# An antibody interface on ferrous iron transport protein A

A phenylalanine near the N-terminus marked the binding site on the target, ferrous iron transport protein A from Clostridiaceae. The binder was an antibody Fv, numbered sequentially along each chain. All structures and binding outcomes described here were computed, not measured.

Target: MMPLSFVNSGEVVEIIKIVGNENFVKRLMEMGFNTGSQVKMVKNSDGNLIVGLGEGRIVLGRAMAGKVMVSN

Starting design: VH: EVQLQQSGPELVKPGASVKISCKASGYTSSKYATHWVKQSHGKSLEWVGYTFNGPLVAGYNQKFKSKATLTLDNSSRTAYMELRSLTSEDSAVYYCVRLNYSRRRRLPMYWGQGTTLTVSS VL: DIKMTQSPSSMYASLGERVTITCKASQGIRNDLSWFQQKPGKSPKTLIYRASNLMDGVPSRFSGSGSGQDYSLTISSLEYEDMGIYYCLQNYEDEATFGAGTKLELK

Predicted complex (target, then binder):
């Protein structure tokens, strides 16, 4: 298990869980960050991250991405 | 190769707090986890919790959530575990364990030398 | 949490013998399994990470294999220095969990 913020650009990973309070977890799950969903890291640089989730792209803050746990 | 140097042995009275440090030296990844493990005399190992660096995320075994506080000073490559409200049941050897995430499928694991905590009246 | 069932709990083996120790996880852990050795009075030493990768400085007689729920540590030819307690560890999800250990003793 590692945080999504550790994933390199171009890699595809699977969501394991979200760490945080109930409201934070619910919000991310509503955006599509559900256990078992595949996520593609589109861009991981010093700023915000861009991830592919389903057919869409989502911009994440690094602090938020650090709380999304994914497969190694 | 990474080496982990833990702070020295502690002898403390019940009710006190202690802060154990774990400093990494040698080659390390910019992406890492630090785990903390308790080993009681003659018993199996127990997982206490973890931290991931950058940004800091901590997770705890429910058994230790009210006992331990895990922190990290990323600039000094030093992890900390504070144990509070100490009792004789907290007497054990505590290890830090570092996983380097330099490559997704390569997660080499390194152990500290251990810190012996003795809680006695 | 993920339970790790390690077998055997103890064993005796002769020098030069092939030794196999197993861990079974209560669910798939996608090779997020490590093996480590602990000698009396010493800190643990990791042998294998990610199921099959040898740590630097570990002799090539050690190997790891398995996938999904079932994992093995093999010593191809036992040496005197290999005596000690062997553990598996999973870190696939939330709580890392350990096998109960296998004490390896010289016959």
């Amino acid at each position: 298990m590692m945080p999504l913020s550790f994933v390199n650009s171009g890699e595809v990973v699977e969501i394991i869980k979200i760490v945080g309070n109930e409201n934070f977890v619910k919000r991310l799950m509503e955006m599509g960050f559900n256990t078992g969903s595949q996520v593609k890291m589109v861009k991981n640089s010093d700023g915000n991250l861009i991830v592919g989730l389903g057919e869409g792209r989502i911009v994440l803050g690094r602090a938020m991405a650090g709380k999304v746990m994914v497969s190694n | 190769e990474v080496q982990l140097q833990q702070s020295g042995p502690e002898l403390v009275k019940p009710g006190a707090s202690v802060k154990i440090s774990c400093k990494a030296s040698g080659y390390t990844s910019s992406k890492y986890a630090t785990h903390w493990v308790k080993q009681s005399h003659g018993k199996s190992l127990e997982w206490v919790g973890y931290t991931f660096n950058g940004p800091l995320v901590a997770g705890y075994n429910q058994k230790f959530k009210s006992k331990a506080t895990l922190t990290l000073d990323n600039s000094s490559r030093t992890a900390y575990m504070e144990l509070r409200s100490l009792t004789s049941e907290d007497s054990a050897v505590y290890y830090c364990v570092r996983l380097n995430y330099s490559r997704r499928r390569r997660l080499p694991m390194y152990w500290g030398q251990g810190t012996t905590l003795t809680v006695s009246s | 949490d993920i339970k790790m069932t390690q077998s055997p709990s103890s064993m005796y083996a002769s020098l030069g013998e092939r030794v196999t120790i197993t861990c079974k996880a209560s669910q798939g852990i996608r090779n997020d399994l490590s093996w480590f050795q602990q000698k009396p009075g010493k800190s643990p030493k990791t042998l294998i990470y990610r199921a099959s990768n040898l740590m630097d400085g570990v002799p090539s007689r050690f190997s790891g294999s398995g996938s999904g729920q079932d994992y093995s540590l093999t010593i191809s030819s036992l040496e005197y220095e290999d005596m000690g307690i062997y553990y598996c560890l999973q870190n696939y999800e939330d709580e890392a969990t350990f096998g109960a250990g296998t004490k390896l003793e010289l016959k």

Each step was compared with the incumbent, the best design up to that point.

## CDR-H3 and the light-chain loops

The first change, heavy-chain R105→F, replaced a CDR-H3 arginine that had no steady target contact. It underperformed in silico. The phenylalanine found no partner either, and heavy-chain L107 and light-chain D32 lost hold of target N72, suggesting an indirect disturbance.

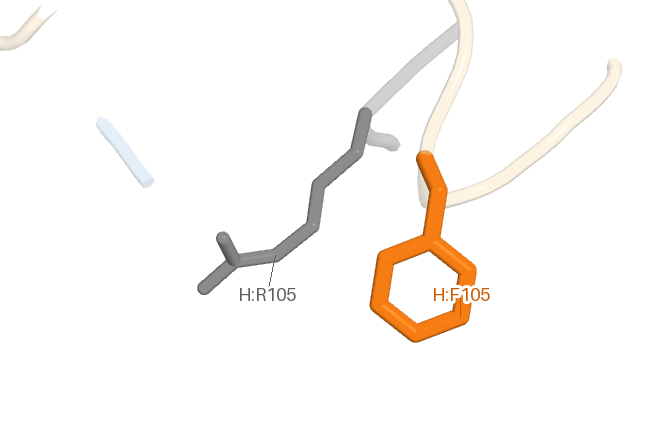
Heavy-chain R105→F, with the old side chain gray and the new one orange; target residues, blue in the close-ups, are too distant to appear here. In every panel, a dashed line is a polar contact in that particular model; the text goes by what most predictions agree on, which may be fewer bonds.

Light-chain R30→K altered a CDR-L1 residue that formed a salt bridge with target E14. The variant matched the incumbent, which stayed. Lysine kept the bridge, so either positive side chain apparently served.

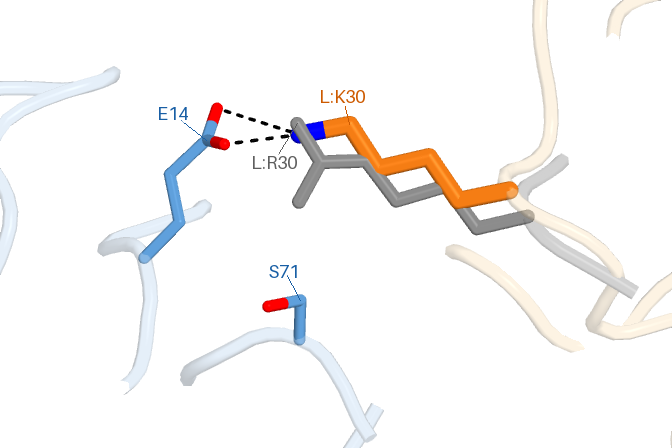
Light-chain R30→K beside target E14 and S71.

Light-chain R30→T/D94→M changed that arginine along with a CDR-L3 aspartate that packed against target K17 and paired with its charge. The pair underperformed by a wide margin. Methionine lay against target M1 and M69, but both salt bridges vanished, as did the contacts of light-chain D32 with target N72. Losing two charge pairs may have been costly, though neither change was tested alone.

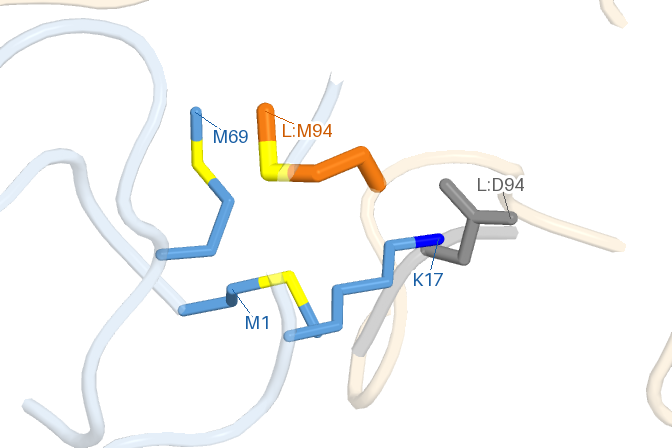
Light-chain D94→M with target M1, K17 and M69.

Light-chain Y92→K replaced a CDR-L3 tyrosine that rested on target I16 and made a backbone-to-backbone hydrogen bond with target M1. Computed performance held level. Lysine only grazed those residues, while heavy-chain F52 gained contact with M1.

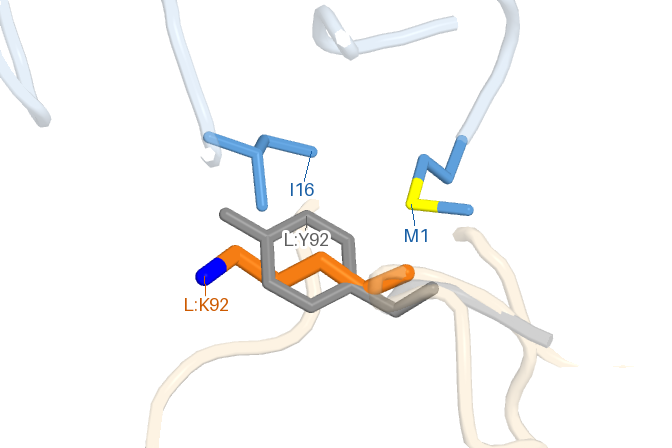
Light-chain Y92→K near target M1 and I16.

The next step, light-chain Y92→H, put a smaller ring in place of the same tyrosine. It too ran even with the incumbent. Histidine scarcely reached target M1 or I16, while heavy-chain F52 met M1 and heavy-chain V57 met target V19. The tyrosine was retained, although its contacts seemed dispensable.

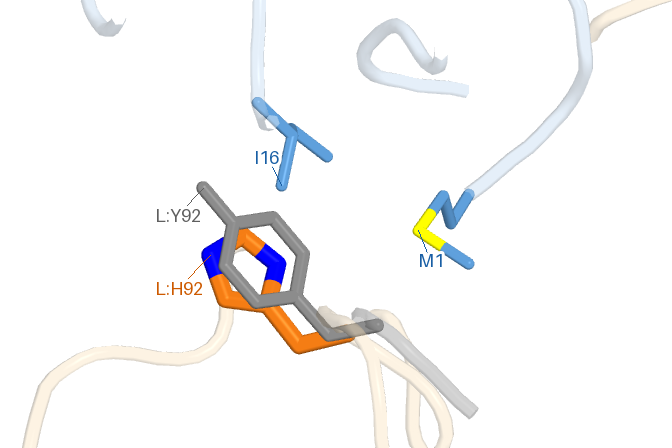
Light-chain Y92→H near target M1 and I16.

## Around the target's N-terminal segment

Heavy-chain Y101→W enlarged a CDR-H3 residue that packed on target M2 and F6 and hydrogen-bonded to the backbone of M1. This design underperformed the incumbent. Tryptophan kept the packing but bonded to target N72 instead, and heavy-chain Y50, F52 and L107 each lost a contact. The tyrosine's size and hydroxyl probably fitted this spot better.

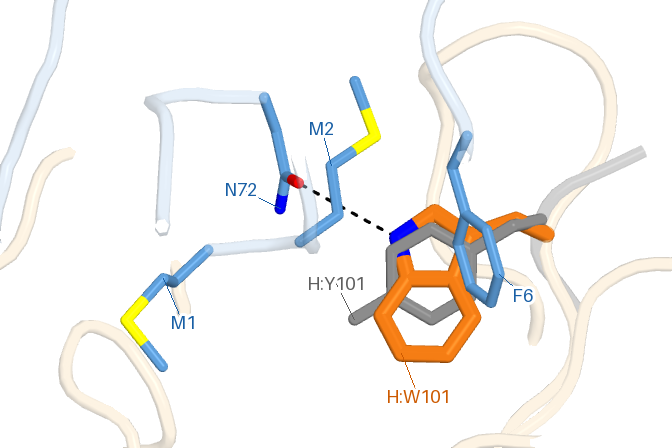
Heavy-chain Y101→W among target M1, M2, F6 and N72.

Heavy-chain F52→M/L107→S changed the CDR-H2 ring covering target M2, P3, F6 and M69, and the CDR-H3 leucine touching target N72. The result was a tie in silico, and the incumbent stayed. Methionine retained only P3, while serine hydrogen-bonded to N72. New contacts, including heavy-chain P55 with target A63 and heavy-chain R104 with target V13, may have offset the lost packing.

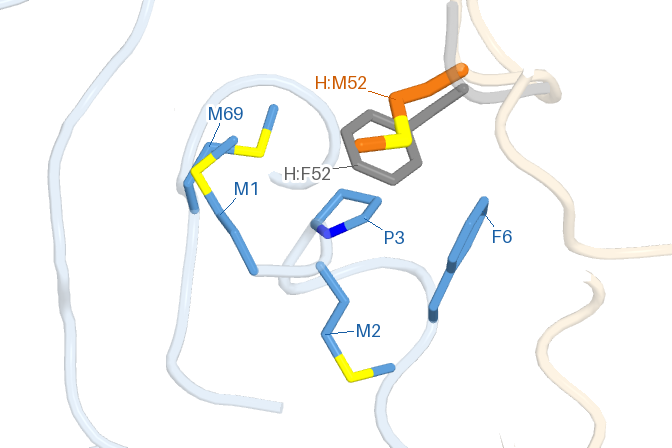
Heavy-chain F52→M with target M1, M2, P3, F6 and M69.

Heavy-chain N53→P was then combined with light-chain D94→E. The CDR-H2 asparagine had only brushed target F6, and the aspartate had paired with target K17. Together they outperformed the incumbent in silico, and both were carried forward. Proline packed against F6, while the longer glutamate kept the salt bridge and also reached target M1. Added nonpolar contact with the charge pair intact was a plausible explanation, but the credit could not be divided.

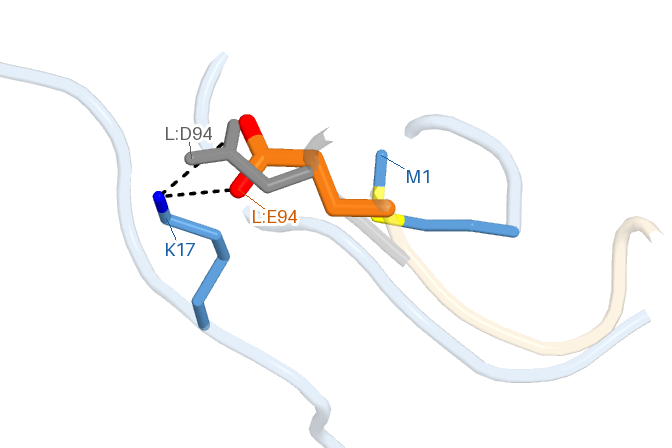
Light-chain D94→E beside target M1 and K17.

## The helix face and the rim

Heavy-chain P55→V replaced a CDR-H2 proline that now rested on A63, in a target helix. The change underperformed. Valine sat against target G66 instead, and heavy-chain F52 lost contact with target M1. Proline's constrained backbone may have held the loop in a better shape.

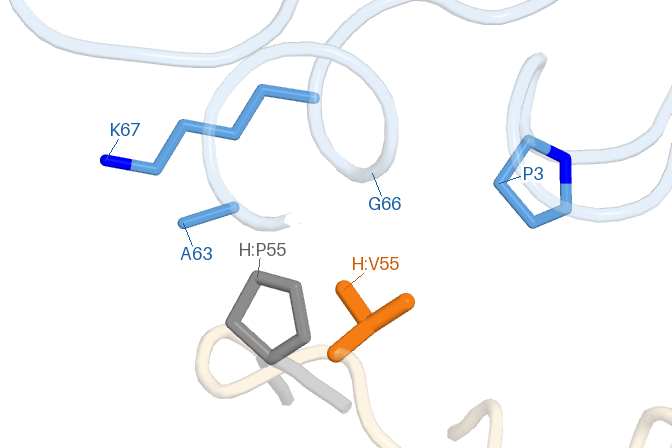
Heavy-chain P55→V near target P3, A63, G66 and K67.

Light-chain E95→P concerned a CDR-L3 glutamate with no lasting target contact. It outperformed the incumbent in silico and took its place. Proline made no steady contact either, but heavy-chain V57 gained target K67, and heavy-chain R104 replaced L107 against target N72. Heavy-chain F52 lacked its contact with target M1, and the bridge from light-chain R30 to target E14 disappeared. The contacts did not clearly explain the gain, which may have come from a stiffer loop.

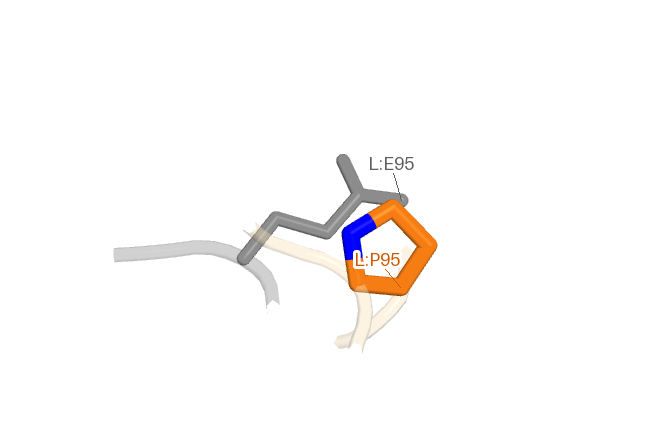
Light-chain E95→P, with no target residue close enough to be drawn.

Heavy-chain Y32→M/R104→P changed a CDR-H1 tyrosine that skimmed target F6 and the arginine lying against target M2 and N72. The combination underperformed. Methionine remained marginal, proline kept only M2, and heavy-chain V57 lost target K67. The arginine's reach may have been missed, though its change was not isolated.

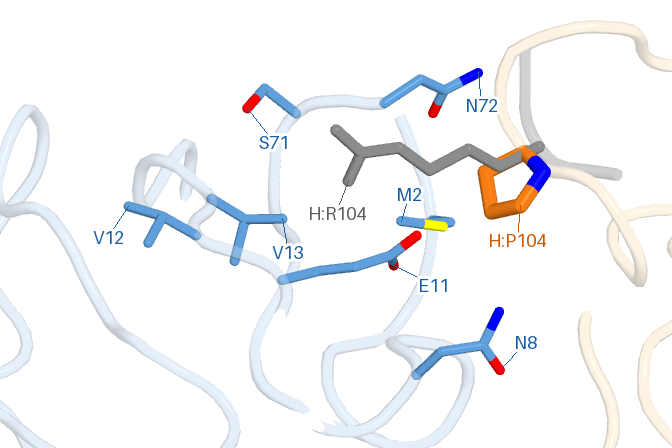
Heavy-chain R104→P with target M2, N72 and neighbors including E11, V12 and V13.

## The heavy-chain loops around target F6

Heavy-chain Y32→I/Y101→E replaced two tyrosines, the first at the fringe of target F6, the second packed on target M2 and F6 and bonded to M1. In silico, the variant underperformed severely. It could not be placed reliably on the target, so its contacts were unknown. A carboxylate would be expected to suit that nonpolar patch poorly, but the isoleucine could also have contributed.

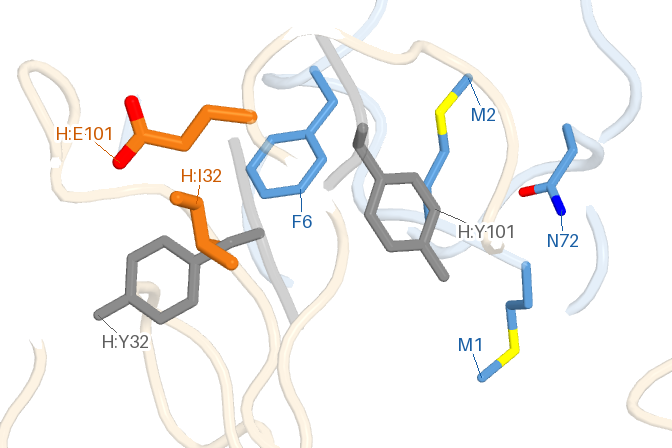
Heavy-chain Y101→E/Y32→I, laid onto the incumbent's pose, with target M1, M2, F6 and N72.

Heavy-chain R105→F and light-chain R30→K were next revisited together, with neither arginine now in steady contact with the target. They performed on a par with the incumbent and were not kept. This time phenylalanine reached target N72, and heavy-chain R104 hydrogen-bonded to the backbone of target V12, while lysine had no stable partner. The effect of R105→F thus appeared to depend on the surrounding sequence.

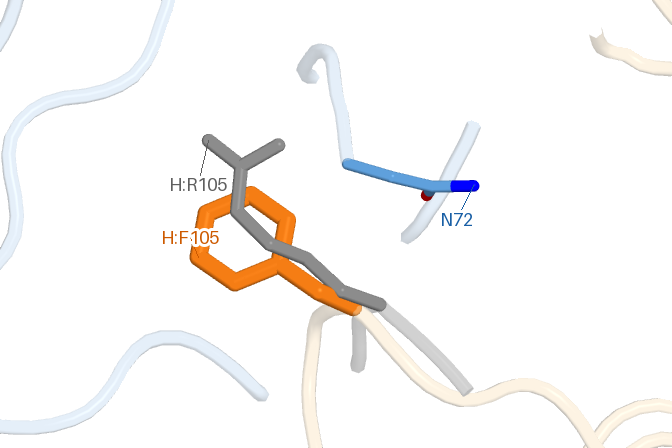
Heavy-chain R105→F beside target N72.

Heavy-chain F52→G/V57→L altered the ring spanning target M2, P3, F6 and M69, and the valine touching target V19 and K67. This pair greatly underperformed the incumbent. No dependable binding pose emerged. Glycine probably left a gap that methionine had partly filled in the earlier variant, although crowding by leucine could not be excluded.

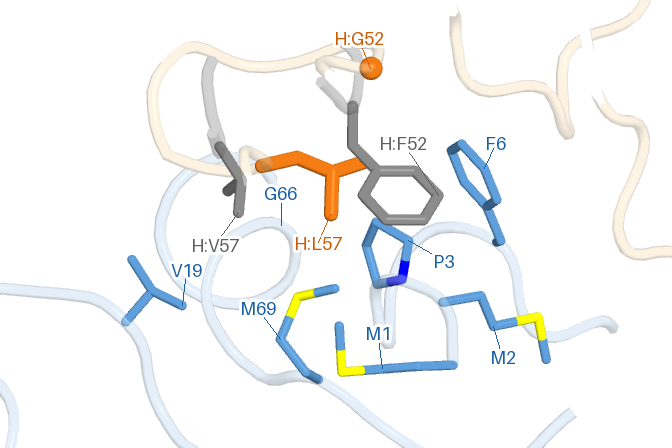
Heavy-chain F52→G/V57→L, laid onto the incumbent's pose, with target residues including M2, P3, F6, V19 and M69.

Heavy-chain K31→W replaced a CDR-H1 lysine that packed on target F6 and hydrogen-bonded to both the F6 backbone and target N8. The single change underperformed sharply in silico. Tryptophan still touched F6 but made neither bond, and heavy-chain R104 lost target M2 and N72. Lysine's flexible stem and hydrogen-donating tip evidently suited this polar edge better than a bulky ring.

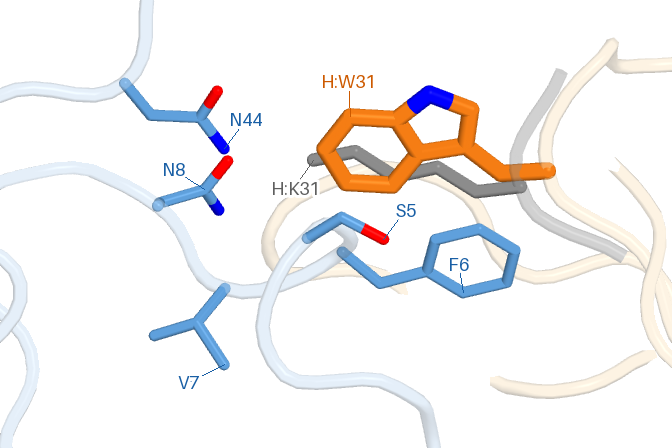
Heavy-chain K31→W with target S5, F6, V7, N8 and N44.

## The interface as a whole

The best design carried heavy-chain N53→P and light-chain D94→E/E95→P. It outperformed the starting design in silico, and its interface was predicted with moderate confidence.

Final design: VH: EVQLQQSGPELVKPGASVKISCKASGYTSSKYATHWVKQSHGKSLEWVGYTFPGPLVAGYNQKFKSKATLTLDNSSRTAYMELRSLTSEDSAVYYCVRLNYSRRRRLPMYWGQGTTLTVSS VL: DIKMTQSPSSMYASLGERVTITCKASQGIRNDLSWFQQKPGKSPKTLIYRASNLMDGVPSRFSGSGSGQDYSLTISSLEYEDMGIYYCLQNYEEPATFGAGTKLELK

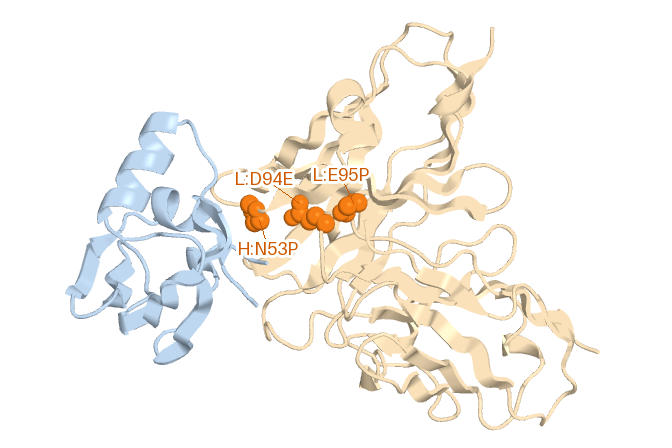
The final complex, with the target pale blue, the binder pale orange and the side chains that differ from the start shown as orange spheres.

The predictions favored an interface carried by the heavy chain and centered on target M1, M2, P3 and F6. They preferred lysine at heavy-chain 31 for its hydrogen bonds, tyrosine at 101 for packing combined with a backbone bond, and a sizable nonpolar residue at 52. Heavy-chain Y50 and P53 completed this cover, P55 and V57 met the target helix around A63 to K67, and the long R104 reached target M2 and N72. In the light chain, the models favored proline at 95 and probably an acid at 94, while tolerating lysine at 30 and lysine or histidine at 92.

The predictions argued against tryptophan at heavy-chain 31 or 101 and valine at 55. On the weaker evidence of paired changes, they also disfavored glycine at heavy-chain 52, an acid at 101, proline at 104, and removing the charges at light-chain 30 and 94 together.